Interviewer: The target is an HTH arsR-type domain-containing protein.

Target sequence: MVPDIDDDELEDMMMRGPTAGKAKMGDHDMMFKALGNPVRRRIIVSIGAFGKVLPEVVKETGADRSQVDYHLDFLRKGEYATVEGDMVRLTDKGLGLLANI

Starting minibinder: QRFKNRADRQRFANQAAIYVFQARRASAIEDPRLRERARQISVERLRRLRERNAPFLEGTPAGRVFEAAVDVVARTGDGRRGALILERLLQ

Backbone model:
């Protein structure tokens, strides 16, 4: 019996990305912190799986620009999101957050 | 039936894209038995998503977009092309 991973663990590996298996406890705590703020959750949902320009994220969430900038900095530092010009995208790690909302 | 508003379409498109992304991850697994198990999980998630949204998908343009994306991923493993197809749900 070569694989000893159950289906729940396998699905979790598929959603976490390339760092799976090394920082399991730390990743759990960071996910709780990332999803604990309702404004940040709205920002993650607005960015979505396809990305969105920053002015549209601000408009859709109803948060002011400084709130959006603050939460985007949190997401960038955690490697959940990237910003290229005005375009905001979720990383593979950030898609894991979206999947849990 | 159709999605009532843009927000509902966006929510469905995001859900579908997450499972297409999961299927892309499955194709990268080196162990062929785990890879096949992982692929089957992703296909089952897409099947359940189709069933939950059937009134909005059957006989509609949104349904055709969804099925085209699933077909590309199932036949080729190309999750990026699948996600690009799904983006049509947002116009």
């Amino acid at each position: 019996m070569v694989p000893d991973i159950d289906d729940d663990e396998l699905e979790d590996m598929m959603m976490r990305g390339p760092t799976a298996g090394k920082a399991k406890m730390g990743d759990h705590d960071m996910m709780f912190k990332a999803l604990g703020n309702p404004v940040r959750r709205r920002i993650i949902v607005s960015i979505g799986a396809f990305g969105k320009v920053l002015p549209e994220v601000v408009k859709e969430t109803g948060a002011d620009r400084s709130q959006v900038d603050y939460h985007l900095d949190f997401l960038r530092k955690g490697e959940y999101a990237t910003v290229e010009g005005d375009m905001v995208r979720l990383t593979d790690k950030g898609l894991g957050l979206l999947a849990n909302i | 039936q159709r999605f009532k508003n843009r927000a509902d379409r966006q929510r469905f498109a995001n859900q579908a894209a997450i499972y297409v992304f999961q299927a892309r991850r499955a194709s990268a697994i080196e162990d062929p038995r785990l890879r096949e198990r992982a692929r089957q999980i992703s296909v089952e998630r897409l099947r359940r998503l189709r069933e939950r949204n059937a009134p909005f998908l059957e006989g509609t343009p949104a349904g055709r977009v969804f099925e085209a994306a699933v077909d590309v991923v199932a036949r080729t493993g190309d999750g990026r092309r699948g996600a690009l197809i799904l983006e049509r749900l947002l116009q």

All structures and binding effects discussed here are computed predictions, not experimental measurements.

What do the binder substitutions p.Arg25Ile, p.Arg37Asp and p.Ser42Met do?

Designer: Together they are expected to reduce affinity sharply, leaving no reliable bound pose. In the starting binder, Arg25 on helix 1 forms a salt bridge with target Asp92, as Arg37 on helix 2 does with target Asp7, while Ser42 grazes target Met14. Neither bridge can survive, and the new aspartate may repel Asp7.

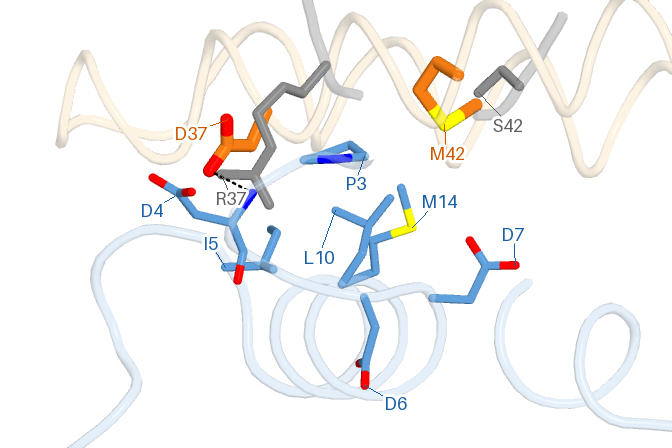
Substitutions p.Arg37Asp and p.Ser42Met near target Asp7 and Met14, with old side chains gray, new ones orange and target residues blue. Here and below, any dashes link polar atoms that lie close in one sampled model; some don't hold up in repeat predictions, and the text doesn't count them.

Interviewer: What about p.Ala13Trp, p.Asn14Ile and p.Arg45Tyr?

Designer: That mutant is a far poorer predicted binder than the start, which remains the current lead. Binder Ala13 rests against target Phe50, Asn14 hydrogen-bonds to the target's Ala49 backbone, and Arg45 pairs with target Glu11. No convincing complex emerges, perhaps because of added bulk and lost polar interactions.

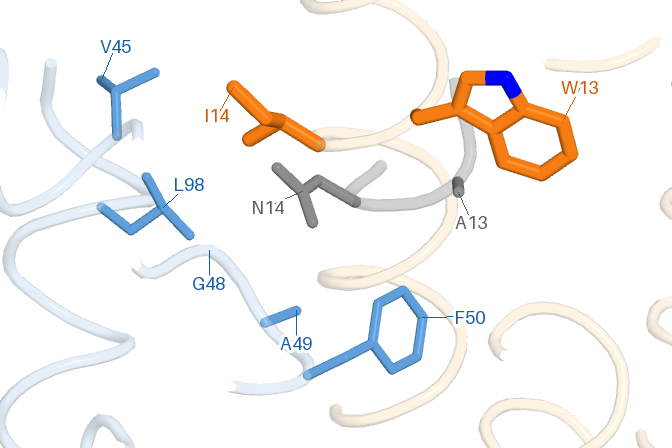
Substitutions p.Asn14Ile and p.Ala13Trp near target Ala49, Phe50 and Leu98.

Interviewer: And p.Ala13Phe alone?

Designer: It is expected to reduce affinity greatly. The mutant cannot be placed reliably, but I infer that a ring has too little room between helix 1 and target Phe50, where alanine's methyl group fits.

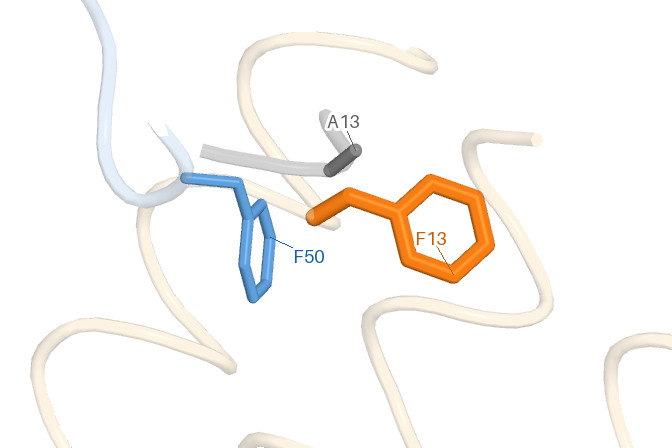
Substitution p.Ala13Phe beside target Phe50.

Interviewer: How do p.Ala17Leu, p.Ile41Arg and p.Arg45Ser fare?

Designer: They make a much poorer predicted binder, with no dependable pose. In the lead, Ala17 meets target Phe50, and Ile41 on helix 2 lies against target Asp7, Leu10 and Glu11. Leucine may crowd the ring, arginine may disrupt the packing, and serine cannot keep Arg45's salt bridge.

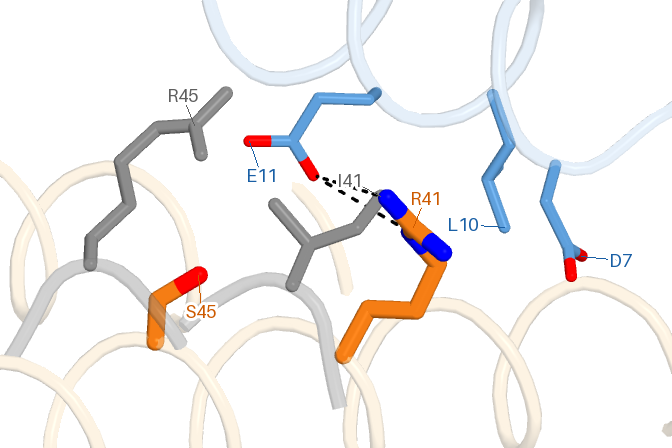
Substitutions p.Ile41Arg and p.Arg45Ser near target Asp7, Leu10 and Glu11.

Interviewer: What happens with p.Arg25Gly, p.Arg33Leu and p.Leu90Phe?

Designer: This combination is expected to reduce affinity. Binder Gly25 loses arginine's bridge to target Asp92 and its hydrogen bond to the target's Met14 backbone, a plausible cost. Leu33 skims the target's N-terminus, where arginine had no lasting contact, and Phe90 meets target Phe50 as leucine did. Elsewhere, binder Phe21, Ala26 and Arg45 gain packing while Ile41 loses some.

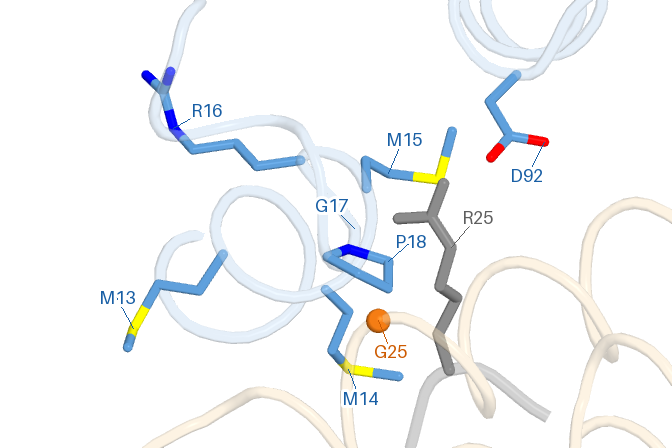
Substitution p.Arg25Gly near target Met14, Gly17, Pro18 and Asp92.

Interviewer: What does p.Ala13Pro do?

Designer: It gives a far poorer predicted binder, with no trustworthy placement. Proline lacks the backbone NH used in helical hydrogen bonding, so it may distort helix 1 where alanine meets target Phe50.

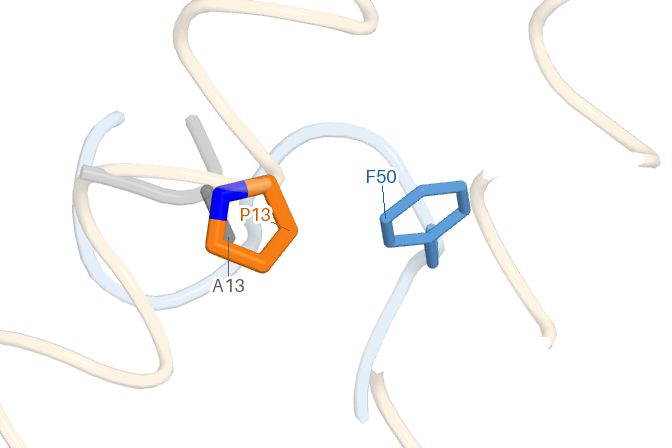
Substitution p.Ala13Pro beside target Phe50.

Interviewer: And p.Asn14Gly, p.Phe21Ile and p.Ile41Trp?

Designer: They are expected to reduce affinity severely, and the pose is unresolved. Glycine removes the amide that bonds to the target backbone, isoleucine replaces a ring lying against target Asp92 and Leu95, and tryptophan may be too bulky beside target Leu10. Their effects cannot be separated.

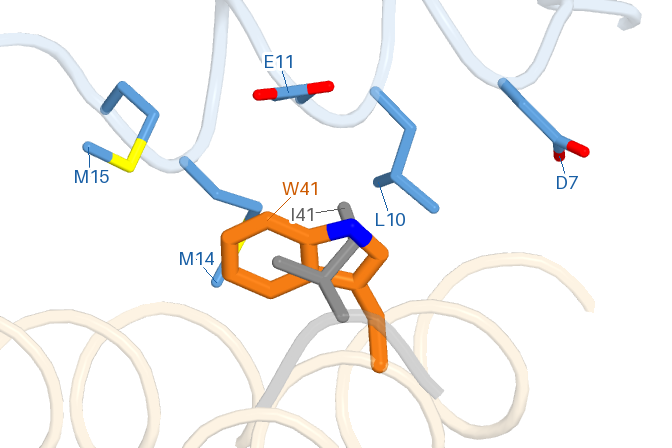
Substitution p.Ile41Trp near target Asp7, Leu10 and Glu11.

Interviewer: What about p.Ala17Lys, p.Arg45Met and p.Leu90Phe?

Designer: This is a much poorer predicted binder, lacking a credible complex. Binder Ala17 and Leu90 both touch target Phe50 in the lead, and a long, charged lysine probably suits that ring badly. Neutral methionine also cannot form a salt bridge with target Glu11.

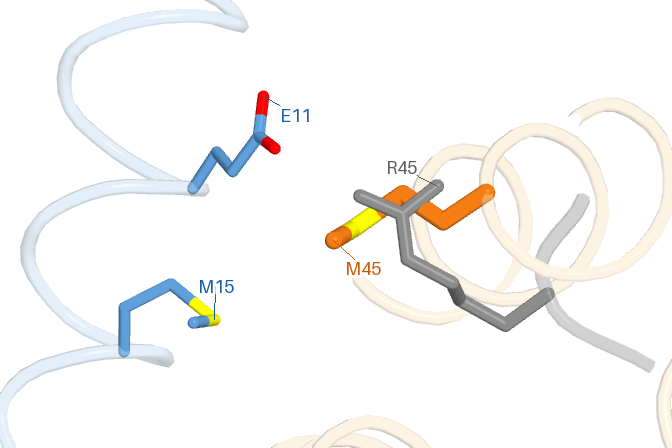
Substitution p.Arg45Met near target Glu11 and Met15.

Interviewer: How about p.Gln10Glu, p.Asn14Leu and p.Arg25Asn?

Designer: A large reduction in affinity is expected, with no settled pose. Binder Gln10 hydrogen-bonds to target Lys52, which glutamate could in principle also engage. However, leucine cannot make Asn14's side-chain hydrogen bond, and the shorter, neutral asparagine cannot reproduce Arg25's salt bridge.

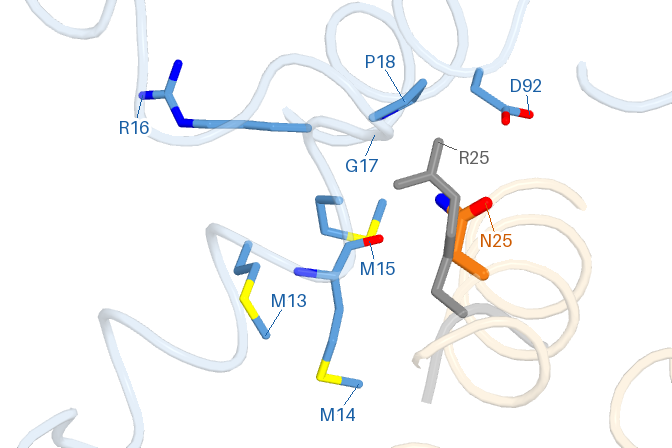
Substitution p.Arg25Asn, overlaid on the earlier design's pose, near target Met14 and Asp92.

Interviewer: What does p.Ala83Phe do?

Designer: It is expected to enhance affinity, and this mutant becomes the current lead. On helix 4, alanine scarcely reaches target Phe50, whereas phenylalanine nestles against target Ala49, Phe50 and Leu95. Binder Ile41 also gains contact with target Met14. Covering more hydrophobic surface apparently outweighs the accompanying loss of Arg25's bridge to target Asp92.

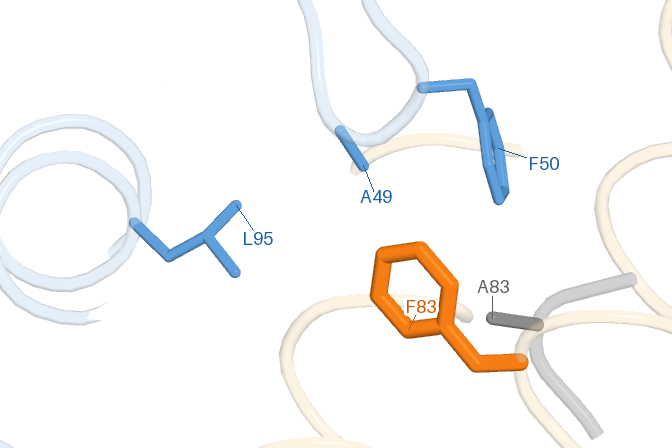
Substitution p.Ala83Phe near target Ala49, Phe50 and Leu95.

Interviewer: And p.Gln15Arg, p.Ile18Val and p.Gln22Met?

Designer: The result is a better predicted binder, so all three helix 1 substitutions carry forward. Arg15 hydrogen-bonds to the target's Ala99 backbone, where glutamine had no stable contact. Val18 retains contact with target Leu98 and Ala99 and adds Met15. Gln22 touched target Met15 and hydrogen-bonded to Glu11; methionine gives up that bond and lies against target Glu11, Met14 and Met15. A flexible, nonpolar chain plausibly suits this patch, though no single substitution can be credited.

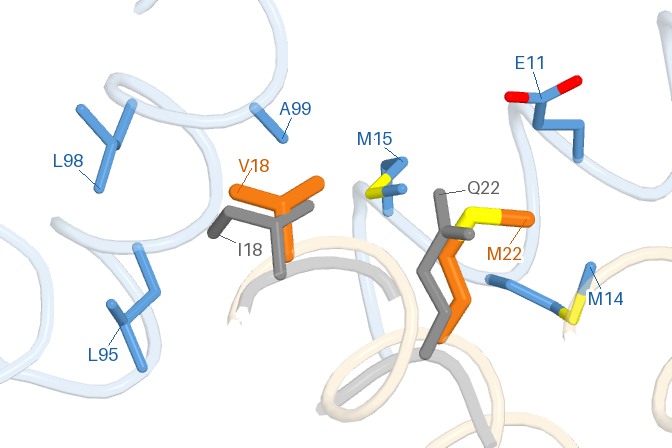
Substitutions p.Ile18Val and p.Gln22Met near target Glu11, Met14, Met15, Leu98 and Ala99.

Interviewer: What about p.Val20Ala, p.Ser27Ala and p.Arg33Glu?

Designer: They are expected to enhance affinity and join the current lead. Binder positions 20 and 27 on helix 1 make no persistent target contact before or after, and Glu33 on helix 2 only brushes target Val2, against which arginine rested. The contacts do not explain this gain.

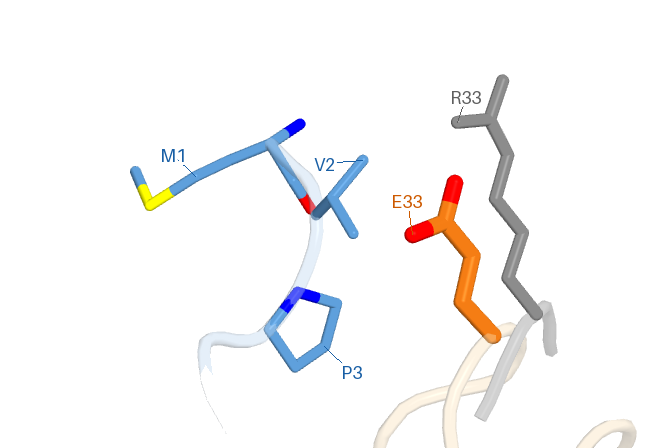
Substitution p.Arg33Glu near target Met1, Val2 and Pro3.

Interviewer: How does p.Met22Arg fare?

Designer: It is a far poorer predicted binder, with no reliable pose. Although target Glu11 offers an opposite charge, binder Met22 also lies against target Met14 and Met15, which probably accommodate a charged group poorly.

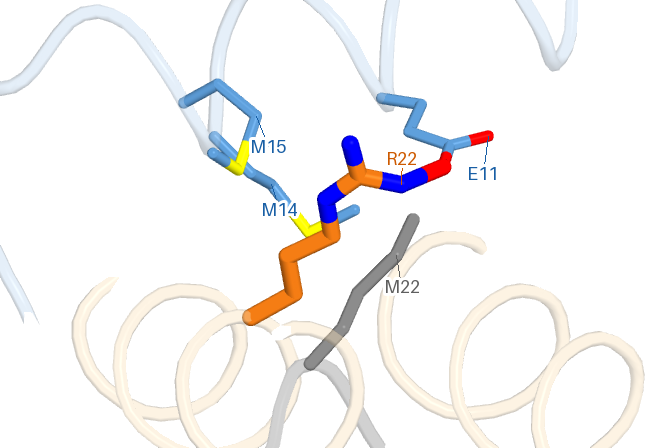
Substitution p.Met22Arg near target Glu11, Met14 and Met15.

Interviewer: And p.Ala13Leu, p.Arg24Leu and p.Ala38Gln?

Designer: These are expected to reduce affinity greatly, leaving the complex uncertain. In the lead, Ala13 now just grazes target Phe50, Arg24 pairs with target Asp92, and Ala38 on helix 2 tucks against target Leu10 and Met14. Losing the charge pair or enlarging either alanine could be responsible.

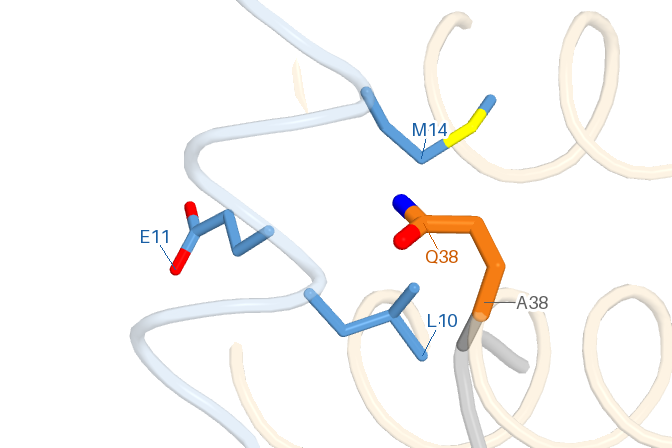
Substitution p.Ala38Gln near target Leu10, Glu11 and Met14.

Interviewer: What happens with p.Gln10Ser, p.Arg15Met and p.Ala17Gln?

Designer: The mutant is a much poorer predicted binder and has no clear placement. Serine may be too short to reach target Lys52, methionine cannot donate arginine's hydrogen bond to target Ala99, and glutamine may crowd target Phe50.

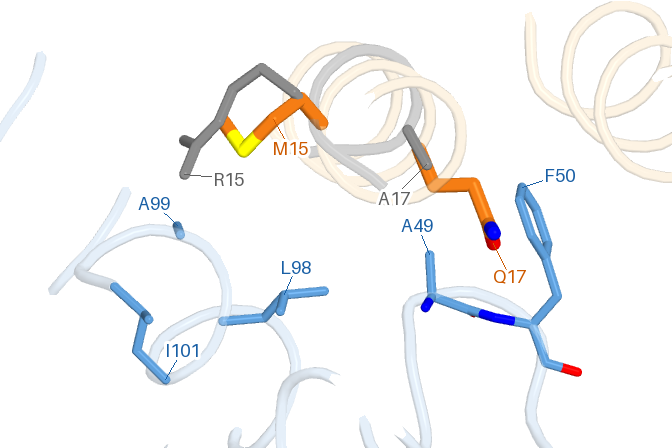
Substitutions p.Ala17Gln and p.Arg15Met, overlaid on the earlier design's pose, near target Phe50 and Ala99.

Interviewer: What about p.Met22Ser, p.Ile41Leu and p.Glu87Asp?

Designer: They are expected to reduce affinity sharply. Binder Ser22 still touches target Met14 and Met15 but loses Glu11. Leu41 keeps target Asp7 and Leu10 and adds Glu11, while Asp87 on helix 4 stays against target Phe50. Binder Arg25 loses its hydrogen bond to the target's Met14 backbone. That loss and serine's smaller surface may matter, but these modest changes only partly explain the drop.

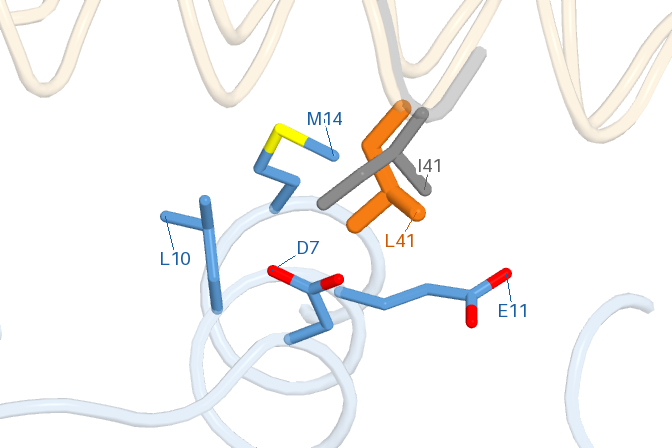
Substitution p.Ile41Leu near target Asp7, Leu10 and Glu11.

Interviewer: And p.Ala26Val?

Designer: It yields a far poorer predicted binder, without a convincing pose. Alanine only skims target Met14, so lost contact explains little. Branched valine may crowd its neighbors or destabilize helix 1.

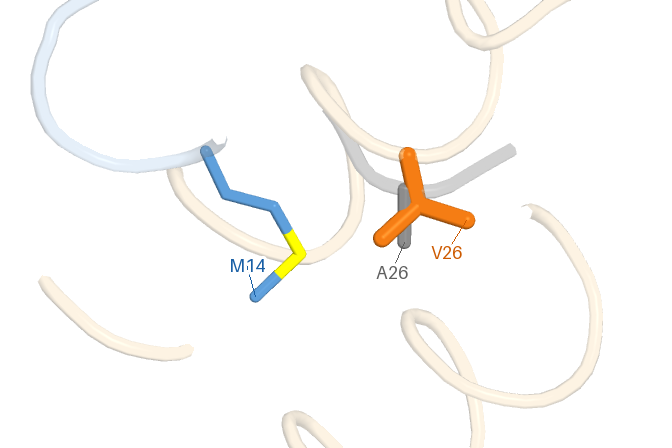
Substitution p.Ala26Val beside target Met14.

Interviewer: Which design comes out best overall?

Designer: The one carrying p.Gln15Arg, p.Ile18Val, p.Val20Ala, p.Gln22Met, p.Ser27Ala, p.Arg33Glu and p.Ala83Phe. It is a far better predicted binder than the start, with a confidently modelled interface.

Final sequence: QRFKNRADRQRFANRAAVYAFMARRAAAIEDPELRERARQISVERLRRLRERNAPFLEGTPAGRVFEAAVDVVARTGDGRRGFLILERLLQ

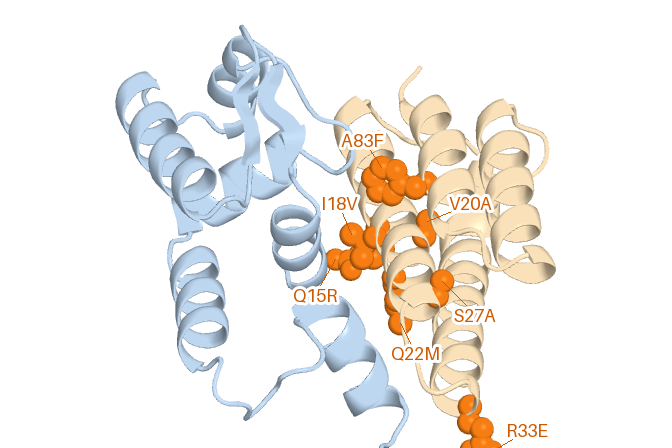
The final complex, with the target pale blue, the binder pale orange and side chains that differ from the start as orange spheres.

Interviewer: What does this target want from a binder?

Designer: The predictions favor covering two hydrophobic patches. Around target Phe50, Leu95 and Leu98, they favor binder Phe83, the only substitution to help in isolation, alongside Ala17, Val18, Phe21, Glu87 and Leu90. Around target Leu10, Met14 and Met15, they favor the nonpolar binder residues Met22, Ile29, Leu34, Ala38 and Ile41.

They also favor polar anchors. Binder Arg24, Arg37 and Arg45 pair with target Asp92, Asp7 and Glu11, respectively. Binder Asn14, Arg15 and Arg25 hydrogen-bond to the target backbone, and Gln10 to target Lys52.

They disfavor phenylalanine or proline at binder position 13, arginine at 22 and valine at 26. Enlarging Ala17 or Ala38 and removing the polar anchors also look unfavorable, although that evidence comes only from combined substitutions.